# Designing a minibinder against the LexA repressor

Target, the LexA repressor: MPGVIYKKEREVLEYLAQFQRQFGYSPTLKEIATATGHRSNSTVHSLIKSLVDKGYIQKVDGNNRVLKIVDQKVTFSLLGSTASIELPLMGYIAAGKPLEPHSDPNATFHVSASMISGKKTAYVLQVKGNSMIDDGIFDGDFVVIEKADTAVNGDIVVALVDNNMATLKKFFNENGKVVLKPANAEMAPIYPNTLTIQGKAVGIVRKFQ

Starting minibinder: SKNLWQVGKIAFRIVYKSKGMSREEVIEKVKKLFEENGYDKLAEKFAKTLREKNLNAFQFFFYFLDVIDELQ

This is the structural model for those sequences.
Amino acid sequence: MPGVIYKKEREVLEYLAQFQRQFGYSPTLKEIATATGHRSNSTVHSLIKSLVDKGYIQKVDGNNRVLKIVDQKVTFSLLGSTASIELPLMGYIAAGKPLEPHSDPNATFHVSASMISGKKTAYVLQVKGNSMIDDGIFDGDFVVIEKADTAVNGDIVVALVDNNMATLKKFFNENGKVVLKPANAEMAPIYPNTLTIQGKAVGIVRKFQ
Amino acid sequence: SKNLWQVGKIAFRIVYKSKGMSREEVIEKVKKLFEENGYDKLAEKFAKTLREKNLNAFQFFFYFLDVIDELQ
């Protein structure tokens, strides 16, 4: 049975739980120390040890300094939900062009927690070009992608086409034939020989001005 | 030190900009990057996969996402 949590222990546990919800993996000890701000490393070590001793988290020996929540359902119920999450901004996606990594490795993007299911890894891509303008996705928009292996008609997917090109397109299965349609009447559909779906667009964010 | 997403993004960029580099040069850069940020086991995992497969940048990015998903 988990022990009683003090305020500073709750802060660390909340960060760990939020990080895992946002990124799909648990932060290292270093990431926790950095994120808790002005806390000393010895204080963070003591808080982590206390949370381990109380049964809320465990160290994963196979990956140095990796911490894992023992029972995520119980922990999230104890802490409650968060209203905002920070997602990695991974790069740029454009029709007919390679997926380009973002130049700033630290770039992130805050979204409402309600925008994602919280069950799958999520990340952000920035749109380059106009392949999706008829669905209201414009050049410069930020698209929130949630990992997925399958799609239904009308889903906007990130997919690898013919083991070569990543693309953002509307997915259709037309009589057993897969078609990736741009949302732009001036652009042609793609009829892939092979398709690997990686993720689905679950929202967009547009900053005006 | 950088978190796993930051490290993965840098690795993605190394593979993306790898034209003119040998596969061994790419593997060593990626392996060292993960090791320097405290991800020794993942460093071995990525190095093994890059040695066994000739991944382009997109395939590497998708593989990285699969690895993240497995860490849940």

All structures and outcomes described here are computed predictions that have not been checked by experiment.

## R13N/F61D

What happens to the starting design, our first reference, when Arg13 in helix 1 becomes asparagine and Phe61 in helix 4 becomes aspartate? The candidate ranks far lower and is dropped.

Arg13 lies against the target's Pro101 and Ser103, hydrogen-bonding to the Ser103 backbone, while Phe61 rests on the target's Met90, Leu99 and Tyr123. The mutated binder cannot be placed reliably. A charge in that hydrophobic patch is plausibly costly, but either mutation could be responsible.

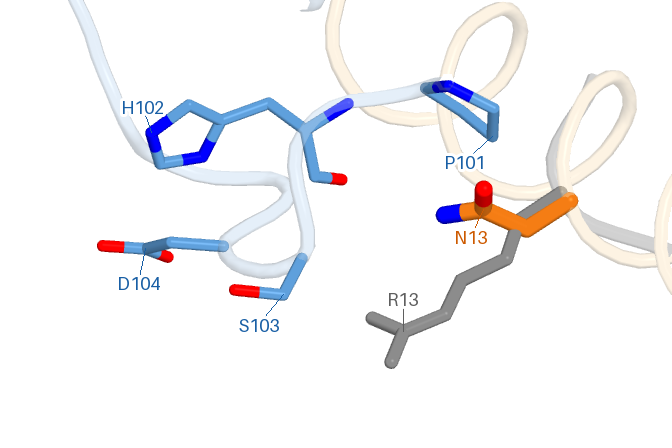
R13N laid onto the earlier design's pose near target residues Pro101 to Asp104, with the old side chain gray, the new one orange and the target's residues blue. Throughout, dashed lines are the polar contacts of just the one model drawn; only those that persist from model to model count as bonds in the text.

## S1M

Does methionine in place of the binder's N-terminal serine make a difference? The ranking hardly moves, and the reference stays.

Ser1 has no lasting partner on the target, whereas Met1 reaches the target's Lys30. A contact made from a flexible chain end probably counts for little.

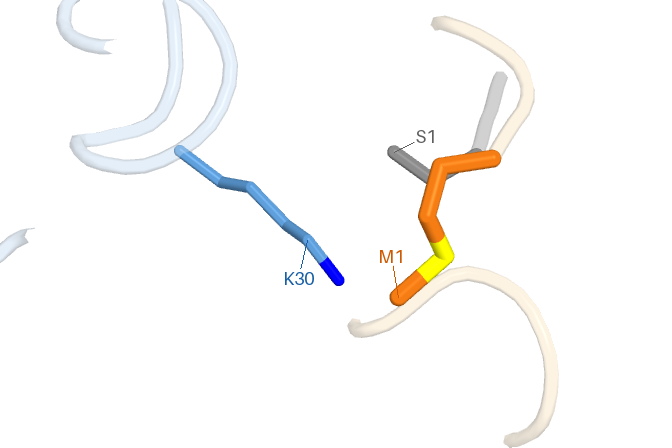
S1M with the target's Lys30.

## Q59G

What if Gln59, in helix 4, loses its side chain altogether? The candidate ranks about level with the reference, which is kept.

Gln59 only grazes the target's Leu160 and Asn163, and glycine makes no persistent contact. The side chain seems to contribute little, and even glycine's usual cost to a helix does not show.

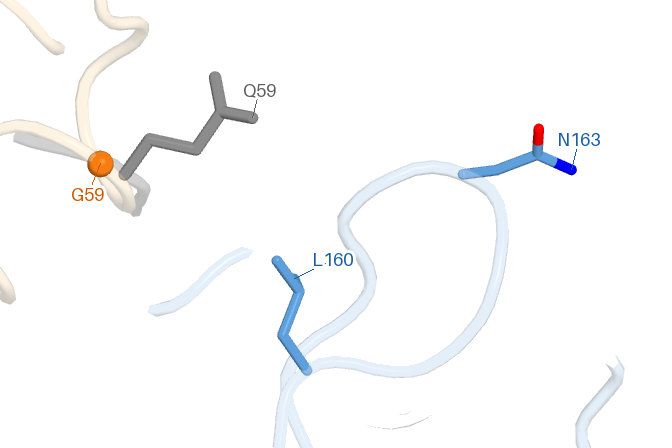
Q59G with the target's Leu160 and Asn163.

## I68V

How does the design respond when Ile68, late in helix 4, is shortened to valine? The modelled interface improves, and this candidate becomes the reference.

Ile68 sits against the target's Tyr25 and Thr121, while Val68 just brushes Thr121. Less contact does not itself explain a gain, though a smaller hydrophobic side chain may let the helix settle more comfortably.

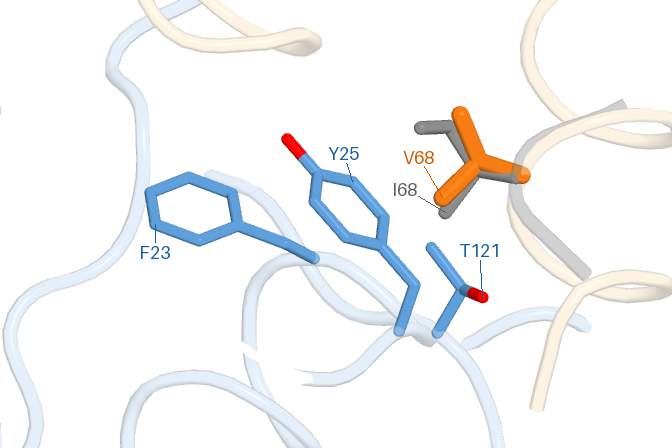
I68V with the target's Phe23, Tyr25 and Thr121.

## F62W/V68N

What follows from two mutations in helix 4, tryptophan for Phe62 and asparagine for Val68? The calculation strongly disfavors the pair, so Phe62 and Val68 remain.

Phe62 nestles among the target's Val158, Ala159, Leu160, Ala166 and Gln198. Trp62 keeps Gln198 but trades the hydrophobic partners for Lys147, suggesting that the larger ring does not fit the same site. Asn68 hydrogen-bonds to the target's Thr121, and the binder's Phe58 picks up the target's Leu160 and Gln198. The lost hydrophobic contacts at position 62 are a plausible cause, although asparagine may share the blame.

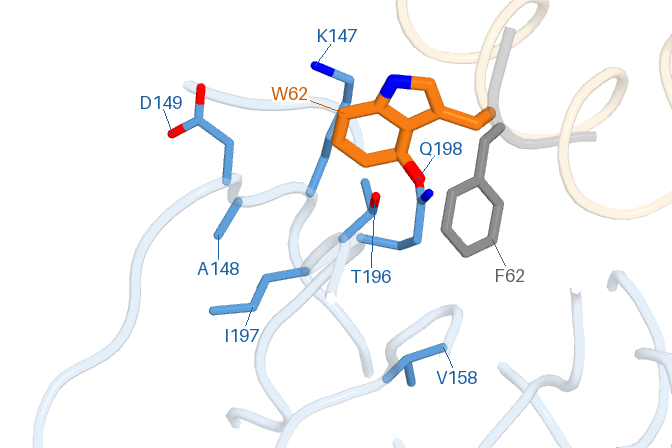
F62W with target residues including Lys147, Val158 and Gln198.

## Y16N

What is the effect of exchanging Tyr16, in helix 1, for asparagine? The mutation is expected to hurt and is not kept.

The tyrosine covers the target's Glu100 and Pro101, while asparagine reaches only Pro101. Aromatic rings stack well against proline, and a small amide probably cannot supply the same surface. Contacts gained in helix 4 do not make up the difference.

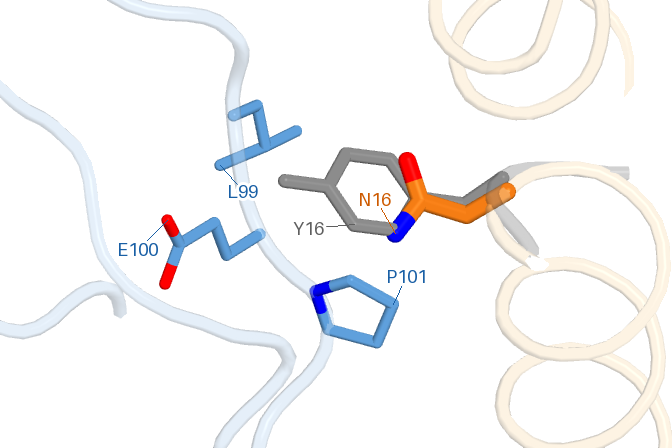
Y16N with the target's Leu99, Glu100 and Pro101.

## F12W

And if Phe12, a turn earlier in helix 1, grows into tryptophan? The candidate ranks higher and takes over as the reference.

Phe12 touches the target's Leu99 and Pro101. Trp12 keeps both and extends to Met90 and Glu100, so the broader ring likely fills this largely hydrophobic surface better. The binder also shifts its pose, and its Asp69 gains a backbone hydrogen bond with the target's Thr121.

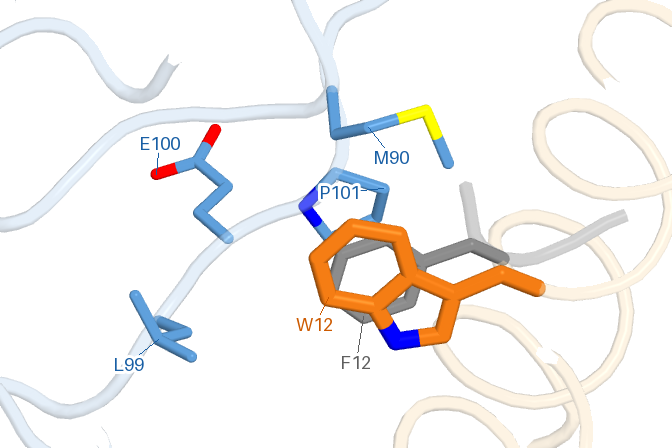
F12W with the target's Met90, Leu99, Glu100 and Pro101.

## S1Q

How does glutamine fare at the binder's N-terminus? It ranks much as serine does, leaving the reference in place.

Gln1 skims the target's Lys30, which Ser1 does not hold, and the binder's Asp69 loses its backbone hydrogen bond with the target's Thr121. As with methionine, the first residue appears to matter little.

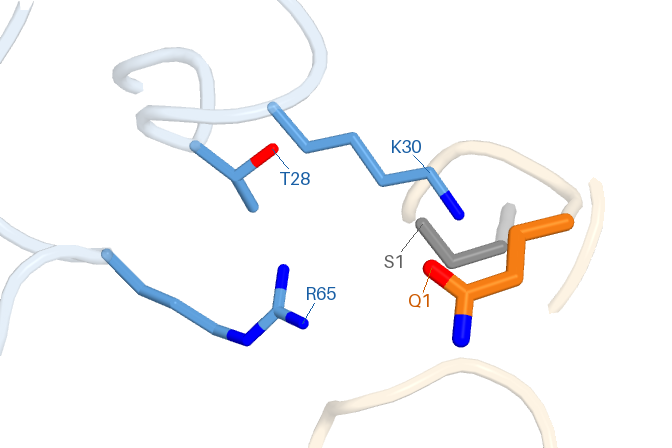
S1Q with the target's Thr28, Lys30 and Arg65.

## N3Q

What does one extra methylene do when Asn3, just before helix 1, becomes glutamine? The modelled interface deteriorates sharply, and Asn3 stays.

Neither residue has a stable contact with the target, so direct contacts do not explain the result. The pose moves: the binder's Lys2 gains a salt bridge to the target's Glu86, while its Asn56 and Gln59 lose hydrogen bonds to the target backbone at Asn164 and Asn163. Asparagine is good at capping the start of a helix and glutamine is not, so Asn3 may help position helix 1.

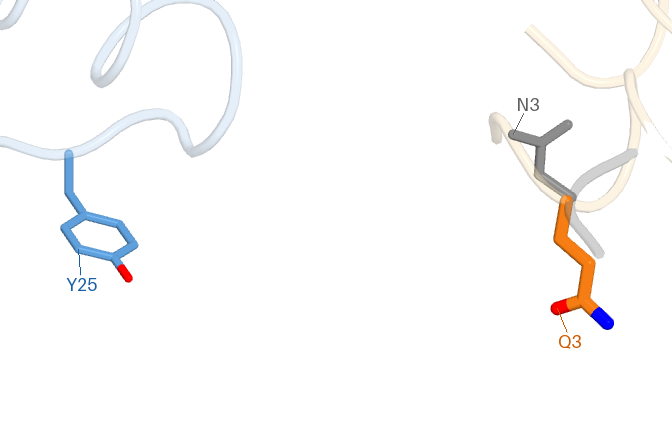
N3Q with the target's Tyr25.

## S1Q/R13M

What if glutamine at position 1 is combined with methionine for Arg13 in helix 1? The calculation shows no real preference, and neither mutation is adopted.

Gln1 finds no regular partner. Met13 lies along the target's Pro101 and Ser103 as arginine does, but lacks the hydrogen bond that Arg13 makes to the Pro101 backbone in this reference. The binder's Asp69 also lets go of the target's Thr121. Since S1Q alone is neutral, the length of side chain 13 may matter more than its charge.

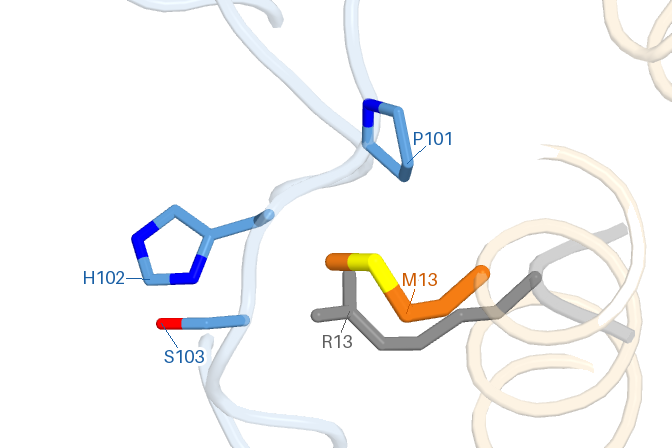
R13M with the target's Pro101, His102 and Ser103.

## Y39N

Does it matter if Tyr39, in a binder loop, becomes asparagine? The ranking is essentially unchanged, as is the reference.

Tyr39 has only a glancing contact with the target's Tyr25, and Asn39 an equally faint one with the target's Arg65. This position seems to lie at the rim, where a ring adds little.

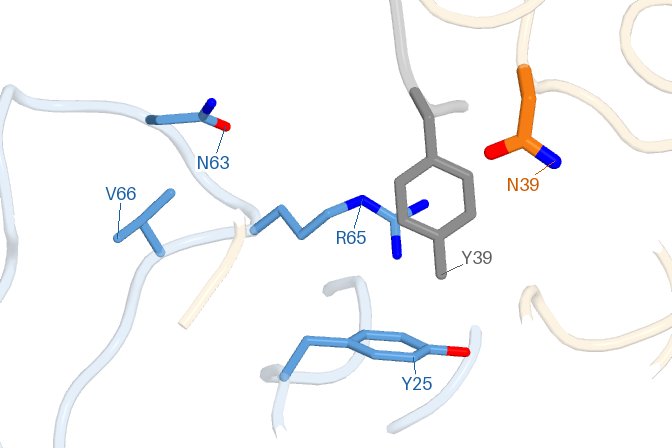
Y39N with the target's Tyr25, Asn63, Arg65 and Val66.

## L4I

How does isoleucine compare with Leu4 at the start of helix 1? The two rank about equally, and leucine is retained.

Leu4 has no consistent target contact in this reference. Ile4 meets the target's Phe23 and forms a backbone-to-backbone hydrogen bond with its Gln22, while the binder's Trp5 gains contacts with the target's Arg21 and Gln22. These additions bring no predicted advantage.

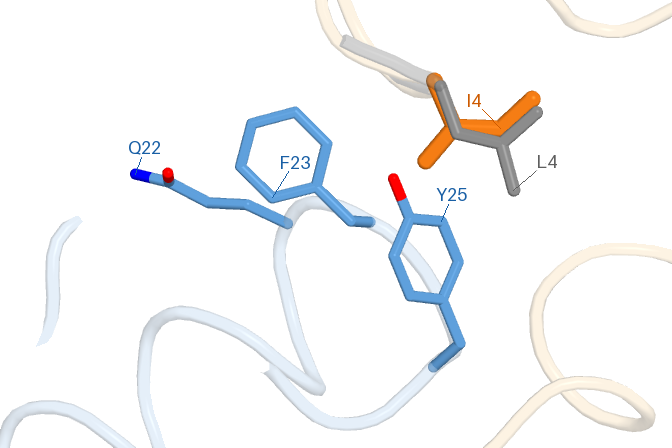
L4I with the target's Gln22, Phe23 and Tyr25.

## Y39E

What about a negative charge, glutamate, at loop position 39? The candidate ranks neither better nor worse and is set aside.

Glu39 replaces tyrosine's faint contact with the target's Tyr25 by a salt bridge to the target's Arg65. Exposed ion pairs compete with water and often yield little. The binder's Asp69 also loses hydrogen bonds with the target's Thr121, which may offset any gain.

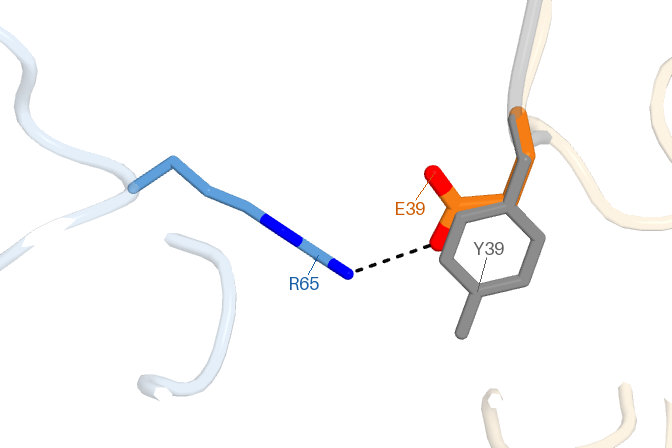
Y39E with the target's Arg65, the old binder laid onto the new pose.

## L4A

What happens when Leu4 in helix 1 is trimmed to alanine? This candidate ranks far worse, so the reference holds.

Ala4 touches the target's Tyr25 and makes a backbone hydrogen bond with it, where Leu4 has no lasting contact. The contacts therefore do not account for the drop. A larger hydrophobic side chain may be needed to support this end of the binder.

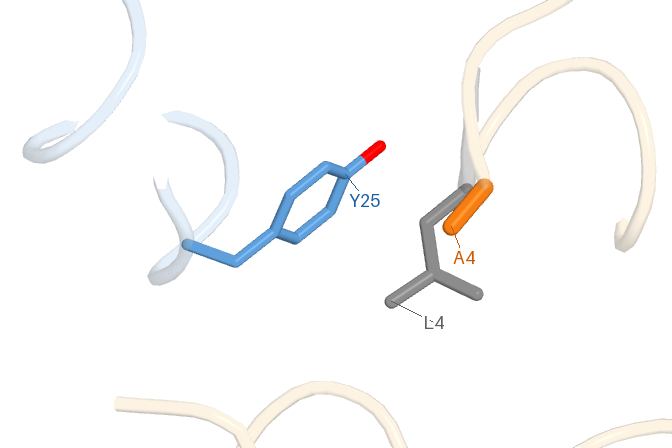
L4A with the target's Tyr25.

## L4V

Where does valine, intermediate in size, fall at position 4? It ranks on a par with leucine, which stays.

Val4 leans on the target's Tyr25, a contact that Leu4 lacks here. Leucine, isoleucine and valine perform alike despite their different contacts, which suggests that branched hydrophobic bulk matters more than a particular partner.

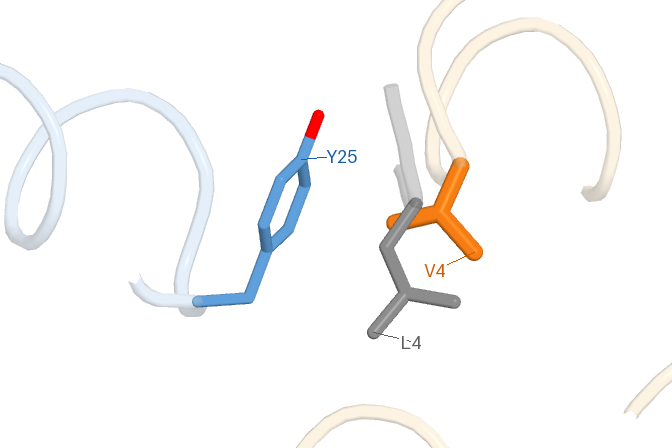
L4V with the target's Tyr25.

## L33A/F58T

What comes of alanine for Leu33 in helix 2 together with threonine for Phe58 in helix 4? The calculation favors this pair, and both mutations pass into the reference.

Position 33 has no persistent target contact before or after. Phe58 lies against the target's Pro98, Met165 and Ala166, whereas Thr58 rests against the target's Leu99 and hydrogen-bonds to its backbone. The binder's Phe62 also reaches Leu99, giving up the target's Ala159 and Thr196. A small hydroxyl-bearing residue may suit this loop's accessible backbone, but L33A could act through the binder's fold, so neither mutation can be credited alone.

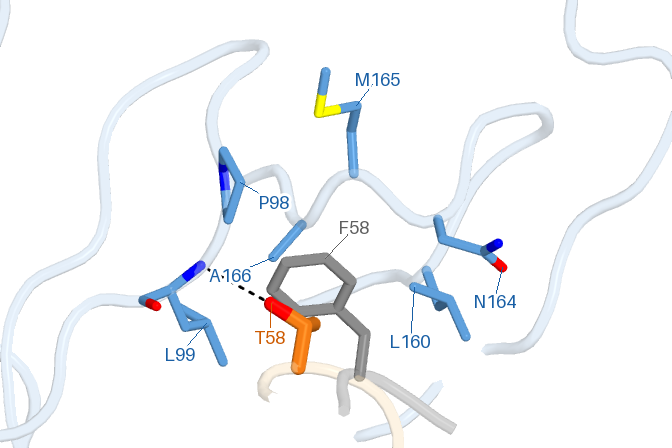
F58T with target residues including Pro98, Leu99, Met165 and Ala166.

## Q59N

Does shortening Gln59 in helix 4 to asparagine change anything? The ranking stays about the same, and glutamine is kept.

Gln59 lightly contacts the target's Leu160, and Asn59 does the same with Leu160 and Asn163. Together with the glycine result, this points to a tolerant position at the edge of the interface.

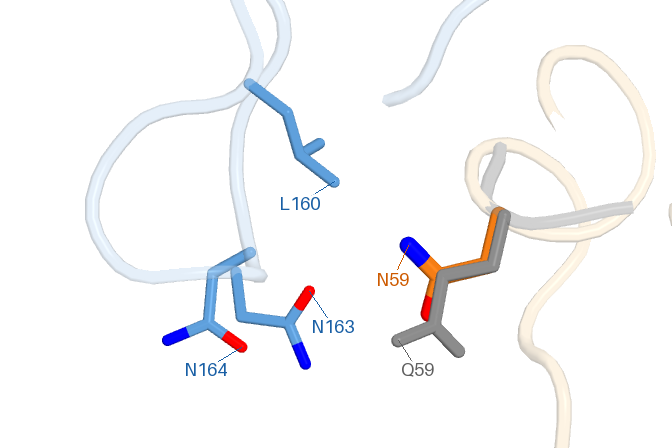
Q59N with the target's Leu160, Asn163 and Asn164.

## The resulting design

The best design carries F12W/L33A/F58T/I68V. It ranks far higher than the starting minibinder, and its interface is predicted with confidence.

Its sequence: SKNLWQVGKIAWRIVYKSKGMSREEVIEKVKKAFEENGYDKLAEKFAKTLREKNLNATQFFFYFLDVVDELQ

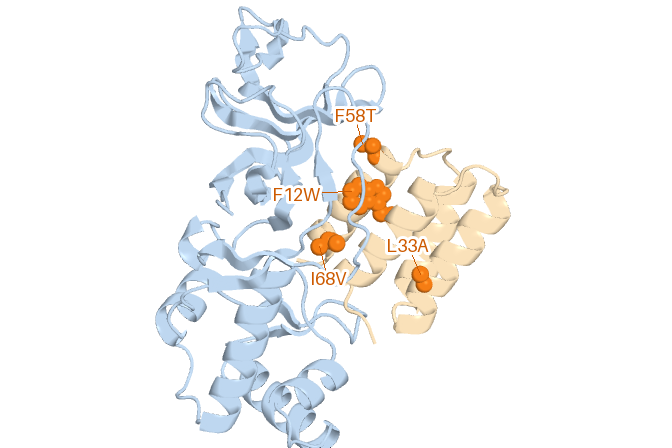
The whole final complex, with the target pale blue, the binder pale orange and the side chains that differ from the start as orange spheres.

## What LexA wants from a binder

The predictions favor an interface carried by helices 1 and 4. In helix 1, they favor large aromatic residues: Trp12 over the target's Met90 and Leu99 to Pro101, and Tyr16 over its Glu100 and Pro101. A long side chain, arginine or methionine, suits position 13. The binder's Trp5 fits among the target's Phe23, Pro88, Met90, Thr121 and Tyr123, and its Lys9 hydrogen-bonds to the target backbone at Leu89, Asp104, Pro105 and Ala107. Both look central, though neither was varied.

In helix 4, the favored design sets Phe61 against the target's Met90, Leu99 and Tyr123, and Phe62 against its Leu99, Val158, Leu160 and Ala166. The binder's Asp66 pairs with the target's Lys147, and its Asp69 hydrogen-bonds to the target's Thr121. Valine is preferred to isoleucine at 68, and threonine at 58 is favored in combination with alanine at 33.

Away from the main contacts, the predictions favor asparagine at binder position 3 and a branched hydrophobic residue at 4, while positions 1, 39 and 59 accept every substitution tried. They argue against glutamine at 3, alanine at 4 and asparagine at 16, and against the combinations R13N/F61D and F62W/V68N.